Substitutions in a minibinder against a bacterial EVE domain-containing protein

The target is a bacterial EVE domain-containing protein: MRAYIFQSMPDRFDLSVKLSPQSADAWYATRYRTKMNPGDIVFFWMGGDPKFRGLYGWGTIQSLPYFKKEWNAWAVDIKYDVKFANHIRYEVLLKDHILREMLIFRVKIGTNFLLDDKQLKSLIGLISNMNQTIPNIYQNGN

The starting binder is: MDDILKLILKAPGSRRKILLKFYNEYVKLKSNGEDSSKAKKELIEVVGMVFPEYDDEELEKMVN

The two are predicted to dock like this:
Amino acid sequence: MRAYIFQSMPDRFDLSVKLSPQSADAWYATRYRTKMNPGDIVFFWMGGDPKFRGLYGWGTIQSLPYFKKEWNAWAVDIKYDVKFANHIRYEVLLKDHILREMLIFRVKIGTNFLLDDKQLKSLIGLISNMNQTIPNIYQNGN
Amino acid sequence: MDDILKLILKAPGSRRKILLKFYNEYVKLKSNGEDSSKAKKELIEVVGMVFPEYDDEELEKMVN
């Protein structure tokens, strides 16, 4: 099973409003179309302005990637599962030696970022240490 | 010329500049005999963001 970061920009898609637990949405799936599967975890990131930049919650992939004619692009369906009480500011992640190396900090482009095992473990630990809900599948792996 | 450089040069303006930055970092590390594996992986990632029609396997074959 894999985990991703999906990035939006505030002027295009306001996660602080749109991320409503138990609601569904579709997101662009331009990368990793052969790897994404139902049940995979997505952490939602808002890019751009440092005031808003960071993680807002997580959800679960609900479909295989499919070509969405309305967008003329590949998409994947998601369910929003958890909205953090306060977004986790990007500066918090930069203090972690593993997470600071994520590509999302080095580019201003891209919607889909794949988390490797070290990054995922570090991210789950960071979220848990901040007393935010983590996906159930990671709770047994202490 | 590397096939991936040929592809990068097809990118529009500001995106091409970003891709060239990652390409040049990779080439510099490789030519100096330094560990270039992380830079190669990142180059493939950012090129794939600009050219989503190529998967990572195809892009990896374009890198020398």
């Amino acid at each position: 099973m894999r985990a991703y970061i999906f990035q939006s920009m505030p002027d295009r898609f306001d996660l602080s409003v749109k991320l409503s637990p138990q609601s569904a949405d579709a997101w662009y799936a331009t990368r990793y179309r052969t790897k994404m599967n139902p049940g995979d975890i997505v952490f939602f990131w808002m890019g751009g302005d440092p005031k808003f930049r960071g993680l807002y919650g997580w959800g679960t992939i609900q479909s295989l990637p499919y070509f969405k004619k309305e967008w003329n692009a590949w998409a994947v369906d998601i369910k929003y599962d958890v909205k953090f009480a306060n977004h986790i500011r990007y500066e918090v992640l930069l203090k972690d030696h593993i997470l600071r190396e994520m590509l999302i900090f080095r580019v201003k482009i891209g919607t889909n970022f794949l988390l490797d095992d070290k990054q995922l473990k570090s991210l789950i630990g960071l979220i848990s240490n901040m007393n935010q809900t983590i996906p159930n599948i990671y709770q047994n792996g202490n | 010329m590397d096939d991936i450089l040929k592809l990068i040069l097809k990118a529009p303006g500001s995106r091409r500049k970003i891709l060239l930055k990652f390409y040049n970092e990779y080439v510099k590390l490789k030519s100096n005999g330094e560990d270039s594996s992380k830079a190669k992986k990142e180059l493939i990632e950012v090129v794939g963001m600009v050219f989503p029609e190529y998967d990572d396997e195809e892009l990896e074959k374009m890198v020398n």

Every structure and binding outcome here comes from computation, and none from measurement.

The first candidate carries Pro12→Ser, Lys38→Ser and Met49→Ile, which on this prediction would make binding weaker. Ser38, in binder helix 3, loses the lysine's salt bridge to target Glu101. Ile49 still rests against target Ile109 and Phe113 but leaves Gly110, and binder Glu45 loses its salt bridge to target Arg31 and its packing with Tyr32. Position 12 has no lasting contact either way. The lost charge pairs are a plausible cost, and the starting design remains the incumbent.

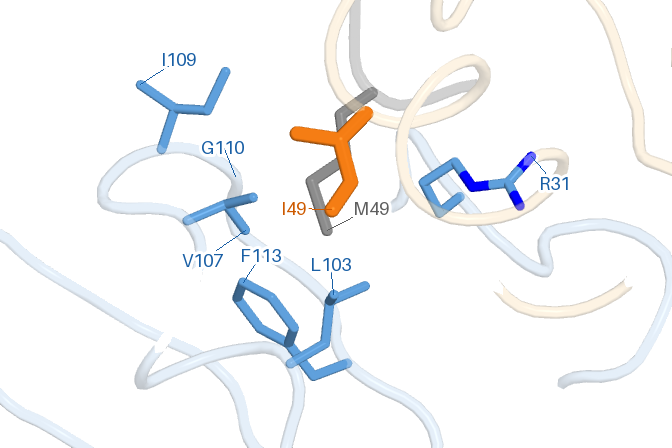
Met49→Ile near target Ile109, Gly110 and Phe113, with the old side chain gray, the new one orange and target residues blue. Throughout, dashed lines are the polar contacts of just the one model drawn; some don't hold up in repeat predictions, and the text doesn't count them.

The predicted effect of Phe22→Tyr, Val50→Leu and Tyr54→Asp on affinity is strongly detrimental. In the incumbent, Phe22 in helix 2 lies against target Leu103, Arg106 and Val107, while the other two positions only graze the target. A hydroxyl may suit that largely nonpolar patch poorly, but the candidate cannot be placed reliably enough to tell.

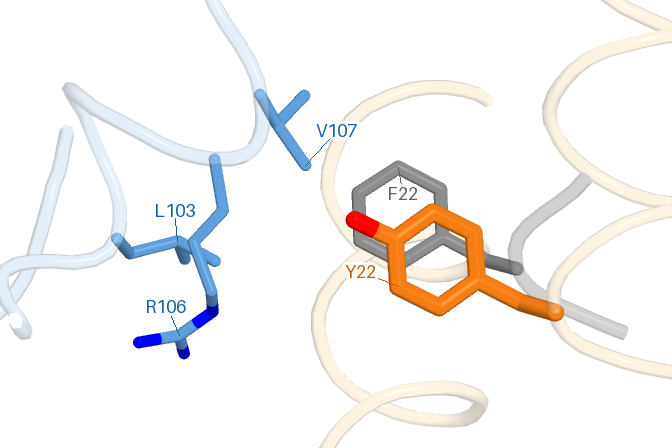
Phe22→Tyr beside target Leu103, Arg106 and Val107.

Upon Ile18→Arg, Lys41→Ser and Met49→Ser, the complex is predicted to form far less readily, and its geometry is uncertain. Of the old residues, only Met49 makes substantial contact, covering target Ile109, Gly110 and Phe113. Serine is probably too small and polar for that surface.

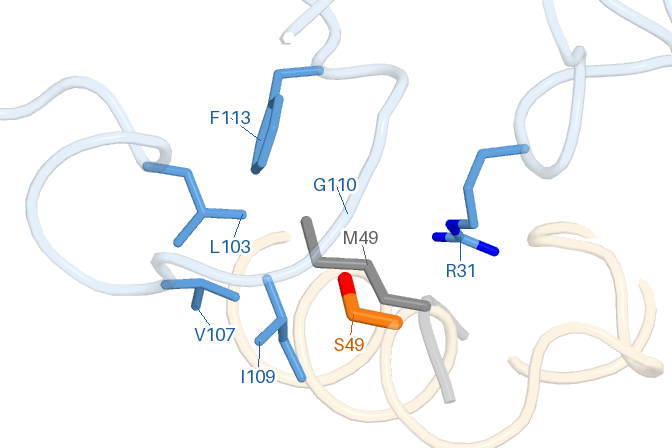
Met49→Ser with target Ile109, Gly110 and Phe113.

The Phe22→Leu, Glu45→Ile, Gly48→Ser candidate, set against the incumbent, is a weaker predicted binder. No dependable structure emerges. Isoleucine cannot reproduce the salt bridge to target Arg31 or the hydrogen bond to Tyr32 that binder Glu45 makes, though losing the aromatic ring at 22 may also matter.

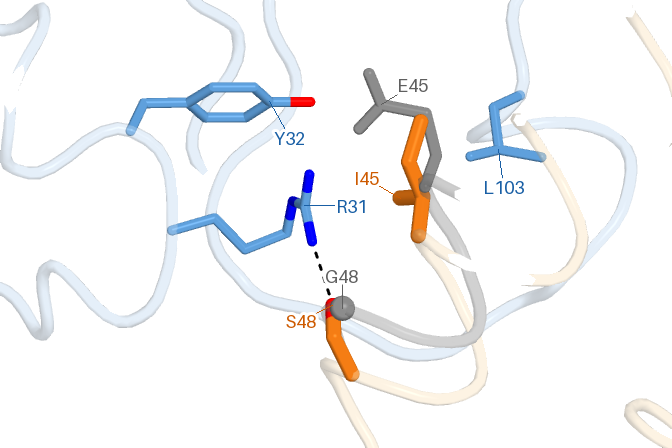
Glu45→Ile and Gly48→Ser near target Arg31, Tyr32 and Leu103.

With Phe22→Lys, Glu42→Gln and Glu45→Lys, computed binding is far inferior to the incumbent's. The new contacts are unresolved, but the substitutions remove the acids that pair with target Arg106 and Arg31 and put lysines at positions facing those arginines. Repulsion is a reasonable inference.

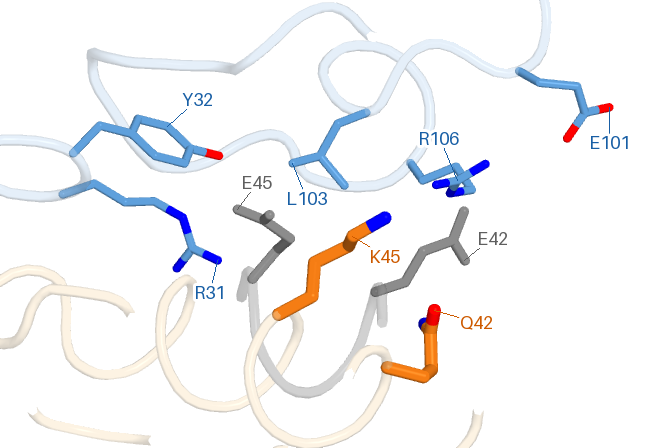
Glu45→Lys and Glu42→Gln with target Arg31, Leu103 and Arg106.

On this prediction, Phe22→Tyr, Met49→Val and Pro52→Asp would make binding much weaker. The binder finds no convincing placement. Both its main hydrophobic contacts change, along with the loop proline that shares a backbone hydrogen bond with target Arg33, so the causes cannot be separated.

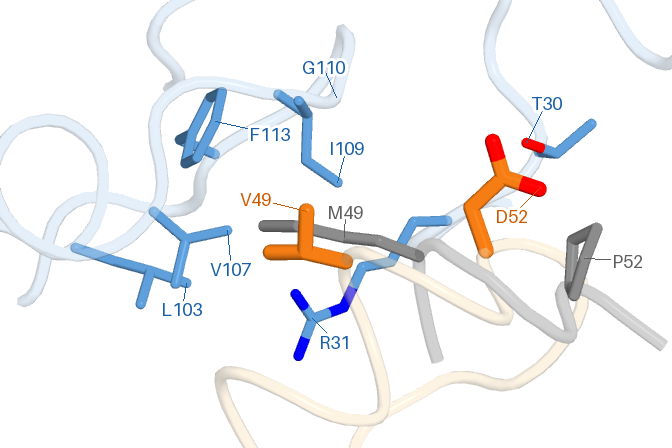
Met49→Val and Pro52→Asp near target Thr30, Arg31, Ile109 and Phe113.

The expected effect of Phe22→Leu, Lys38→Arg and Asp56→Leu on affinity is strongly detrimental, and the modelled arrangement is unreliable. Arginine preserves the charge at 38, but leucine at 56, in helix 4, cannot form the aspartate's salt bridge with target Arg31, and the binder again lacks its Phe22 ring.

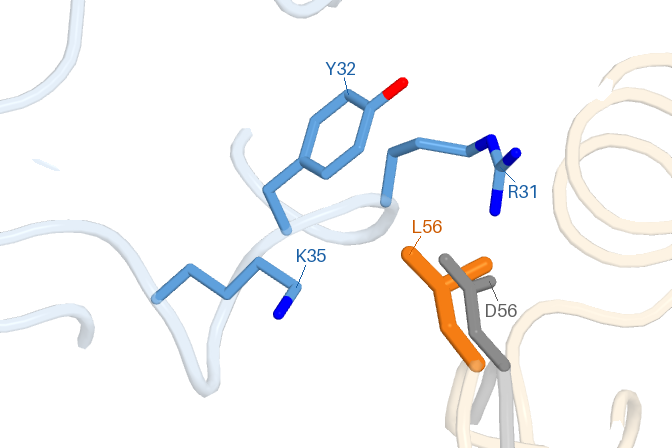
Asp56→Leu beside target Arg31, Tyr32 and Lys35.

Upon Glu42→Ile, Glu45→Asp and Asp56→Thr, the modelled complex forms less readily. Ile42 gives up the salt bridge to target Arg106 and only brushes Leu103. The shorter Asp45 keeps its bonds to target Arg31 and Tyr32 but no longer reaches Leu103, while Thr56 trades a salt bridge to target Arg31 for a hydrogen bond. New packing between binder Val46 and target Val107 apparently does not compensate.

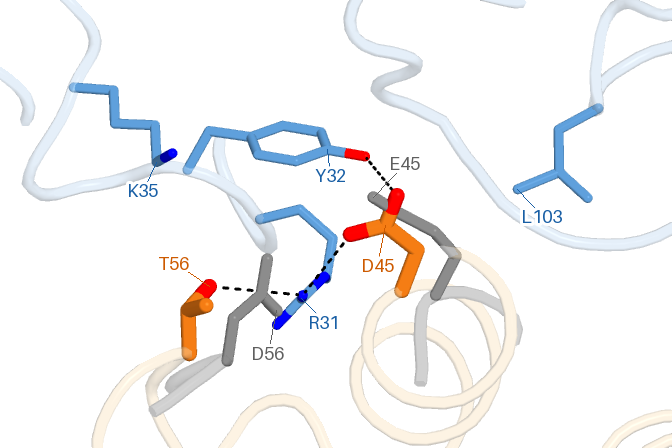
Glu45→Asp and Asp56→Thr with target Arg31, Tyr32, Lys35 and Leu103.

The Glu42→Asp, Glu45→Gln, Met49→Ile candidate is a stronger predicted binder than the incumbent. Asp42 retains both target Leu103 and the Arg106 salt bridge, and Ile49 covers the same residues as methionine did. Gln45 keeps only the contact with target Leu103, which binder Val46 loses. Meanwhile binder Lys38 adds packing and a hydrogen bond to the backbone of target Glu101, and binder Tyr54 gains a backbone hydrogen bond with target Arg31. The benefit may come from a better overall seating, since Ile49 also appeared in a weaker candidate. All three substitutions pass into the new incumbent.

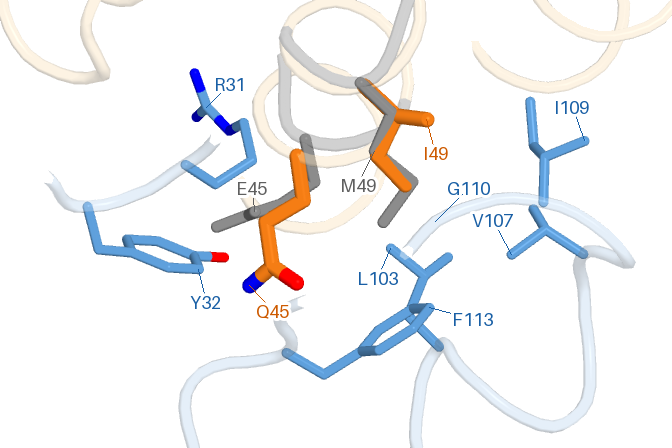
Met49→Ile and Glu45→Gln among target Arg31, Leu103, Ile109 and Phe113.

The Glu25→Lys, Asp42→Glu, Gln45→Glu candidate is set against this incumbent, and its predicted binding is far inferior, with no trustworthy structure. Two substitutions restore starting residues. The other reverses the charge of binder Glu25, in helix 2, which now pairs with target Arg106, so repulsion may add to the cost of reverting.

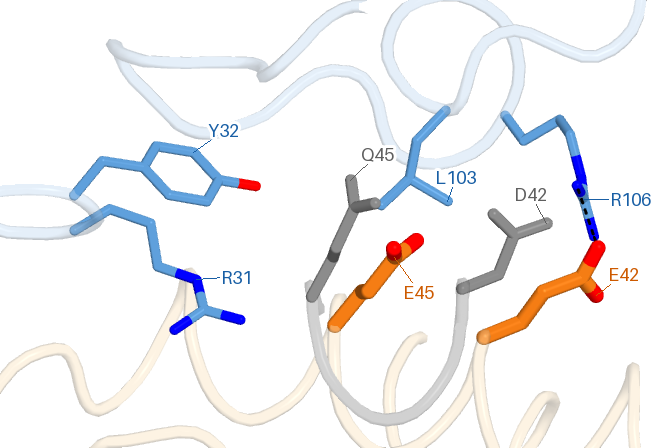
Gln45→Glu and Asp42→Glu near target Arg31, Leu103 and Arg106.

On this prediction, Lys41→Gln, Asp42→Ser and Gln45→Ile would make binding much weaker. Where the binder sits becomes unclear. Its Lys41 has no persistent contact to lose, so suspicion falls on removing the acid facing target Arg106 and changing both side chains at 42 and 45 that lean on target Leu103.

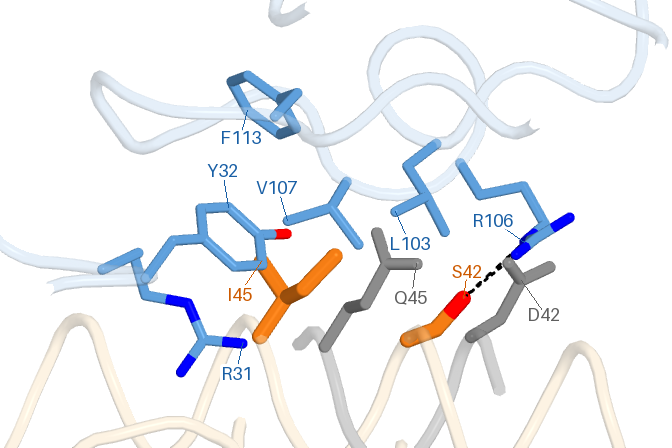
Gln45→Ile and Asp42→Ser with target Tyr32, Leu103 and Arg106.

The predicted effect of Lys21→Arg, Gly48→Gln and Asp55→Glu on affinity is strongly beneficial. Positions with little or no contact now engage. Arg21, in helix 2, hydrogen-bonds to the backbone of target Arg106. Gln48, in helix 3, lies along target Arg31 and hydrogen-bonds to it, and the loop residue Glu55 hydrogen-bonds to target Thr34. Binder Gln45 and Ile49 also pick up target Arg31, while binder Tyr54 and Asp56 lose their bonds to it and Pro52 releases target Arg33. Longer side chains seem to span gaps the old ones could not, though none can be credited alone. This candidate becomes the incumbent.

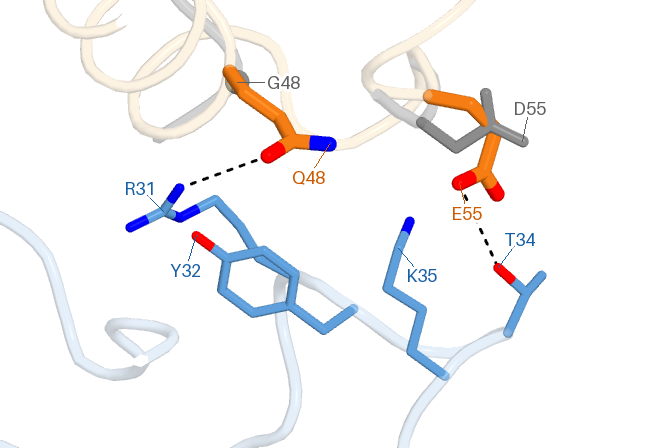
Gly48→Gln and Asp55→Glu beside target Arg31, Tyr32, Thr34 and Lys35.

Upon Arg21→Phe, Asp42→Gly and Gln48→Glu, the complex is expected to form far less readily. Glu48 gains a salt bridge to target Arg31, but Phe21 and Gly42 lose the polar bonds to target Arg106, and binder Lys38 detaches from target Glu101. The new charge pair seems unable to offset those losses.

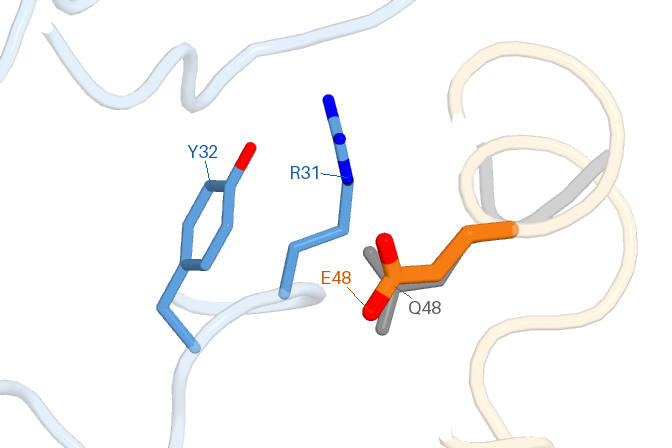
Gln48→Glu with target Arg31 and Tyr32.

The Glu25→Asp, Gln48→Asn, Glu60→Ala candidate, set against the incumbent, is a weaker predicted binder. The shorter Asp25 and Asn48 keep their contacts with target Arg106 and Arg31, respectively, and position 60 stays out of contact. Only the incumbent's salt bridge from Asp56 to target Lys35 disappears, so contacts at the substituted sites do not explain the result.

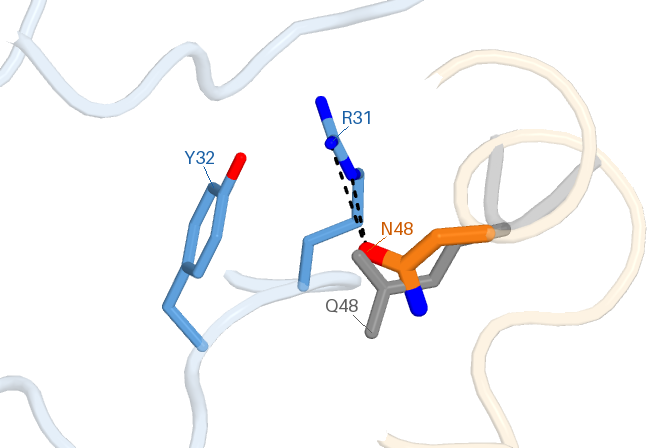
Gln48→Asn beside target Arg31 and Tyr32.

With Arg15→Gln, Asp42→Leu and Gln45→Trp, computed binding is far inferior, and no arrangement is credible. Binder Arg15 only skims target Ile109. Leucine cannot pair with target Arg106, and tryptophan may be too bulky where glutamine hydrogen-bonds to target Arg31 and Tyr32.

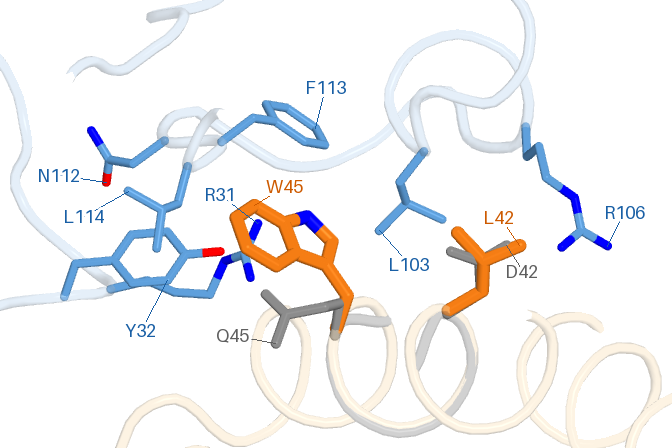
Gln45→Trp and Asp42→Leu, overlaid on the earlier design's pose, with target Arg31, Tyr32, Leu103 and Arg106.

On this prediction, Lys38→Tyr, Val50→Ile and Glu55→Ser would make binding much weaker. Tyr38 loses target Glu101, Ser55 loses target Thr34, and binder Phe22 and Glu25 both let go of target Arg106, with Phe22 also leaving target Leu103. Ile50 now nestles against target Ile109, and binder Gln45 and Pro52 gain contacts along the target's Arg31 loop. The binder seems to gain less on one side than it loses on the other.

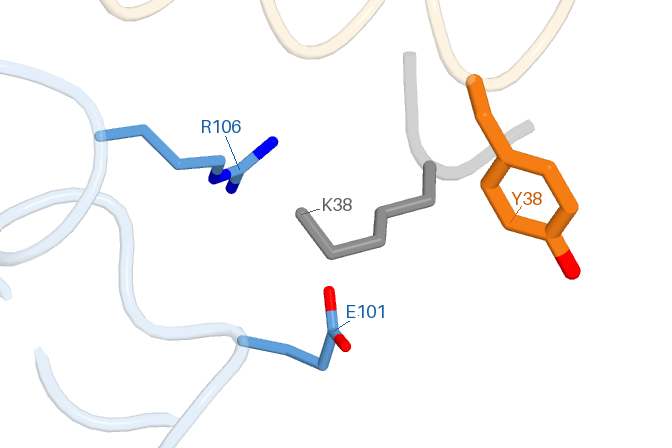
Lys38→Tyr near target Glu101 and Arg106.

The expected effect of Glu25→Tyr, Gln45→Trp and Glu55→Tyr on affinity is strongly detrimental. Large aromatics replace the polar partners of target Arg106, Arg31, Tyr32 and Thr34. They probably disrupt those bonds, although the structure is too uncertain to show how.

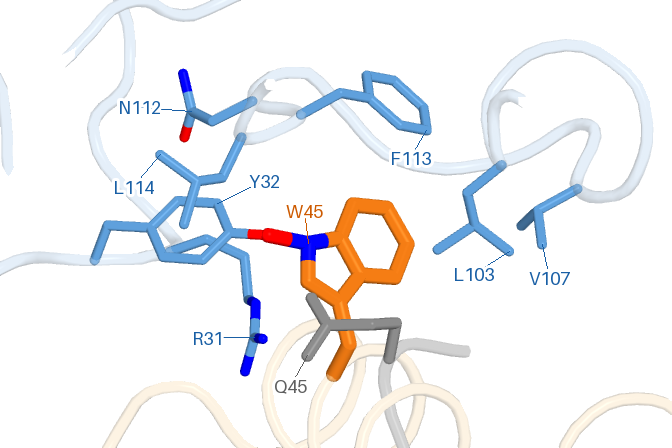
Gln45→Trp among target Arg31, Tyr32, Leu103 and Phe113.

Upon Glu25→Ser, Val46→Ala and Glu57→Tyr, the modelled complex forms far less readily. Ser25 loses the salt bridge to target Arg106, a likely contributor, since positions 46 and 57 have marginal contact at most. Binder Ile49 also shifts from target Gly110 to Val107, binder Asp42 leaves target Leu103, and binder Glu55 loses target Thr34.

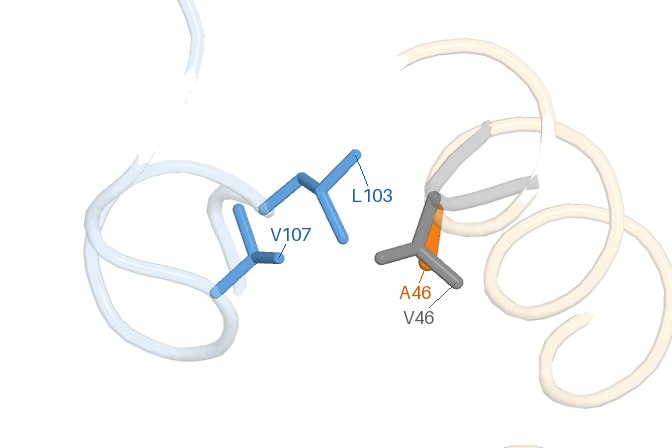
Val46→Ala beside target Leu103 and Val107.

The best design overall carries Lys21→Arg, Glu42→Asp, Glu45→Gln, Gly48→Gln, Met49→Ile and Asp55→Glu. It is predicted to bind far better than the start, through a confidently modelled interface, and its sequence is: MDDILKLILKAPGSRRKILLRFYNEYVKLKSNGEDSSKAKKDLIQVVQIVFPEYEDEELEKMVN

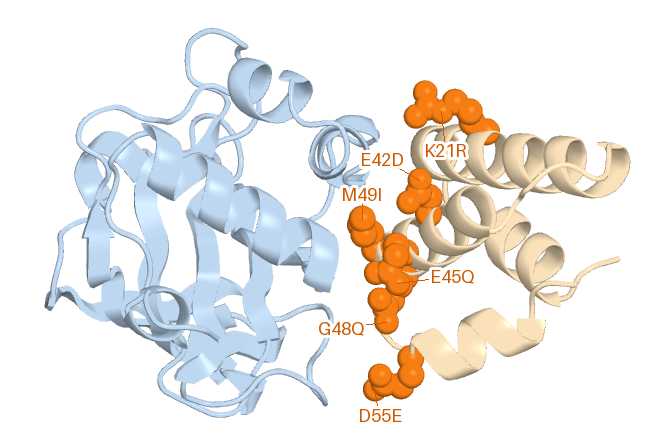
The whole final complex, with the target pale blue, the binder pale orange and side chains that differ from the start as orange spheres.

Against this target, the predictions favor a hydrophobic center bordered by polar side chains of suitable reach, though every preference is inferred from grouped substitutions. At the center, binder Phe22 covers target Leu103, Arg106 and Val107, and binder Ile49 covers target Arg31, Ile109, Gly110 and Phe113. On one side, target Arg106 takes the binder's acids Glu25 and Asp42 and a backbone hydrogen bond from its Arg21, while target Glu101 takes binder Lys38. On the other, glutamines at binder positions 45 and 48 hydrogen-bond to target Arg31, the former also to Tyr32, and binder Glu55 and Asp56 meet target Thr34 and Lys35. The predictions disfavor replacing binder Phe22 or Lys38, removing or reversing the negative charge at 25 or 42, shrinking position 49 to serine or valine, and putting isoleucine, tryptophan or lysine at 45.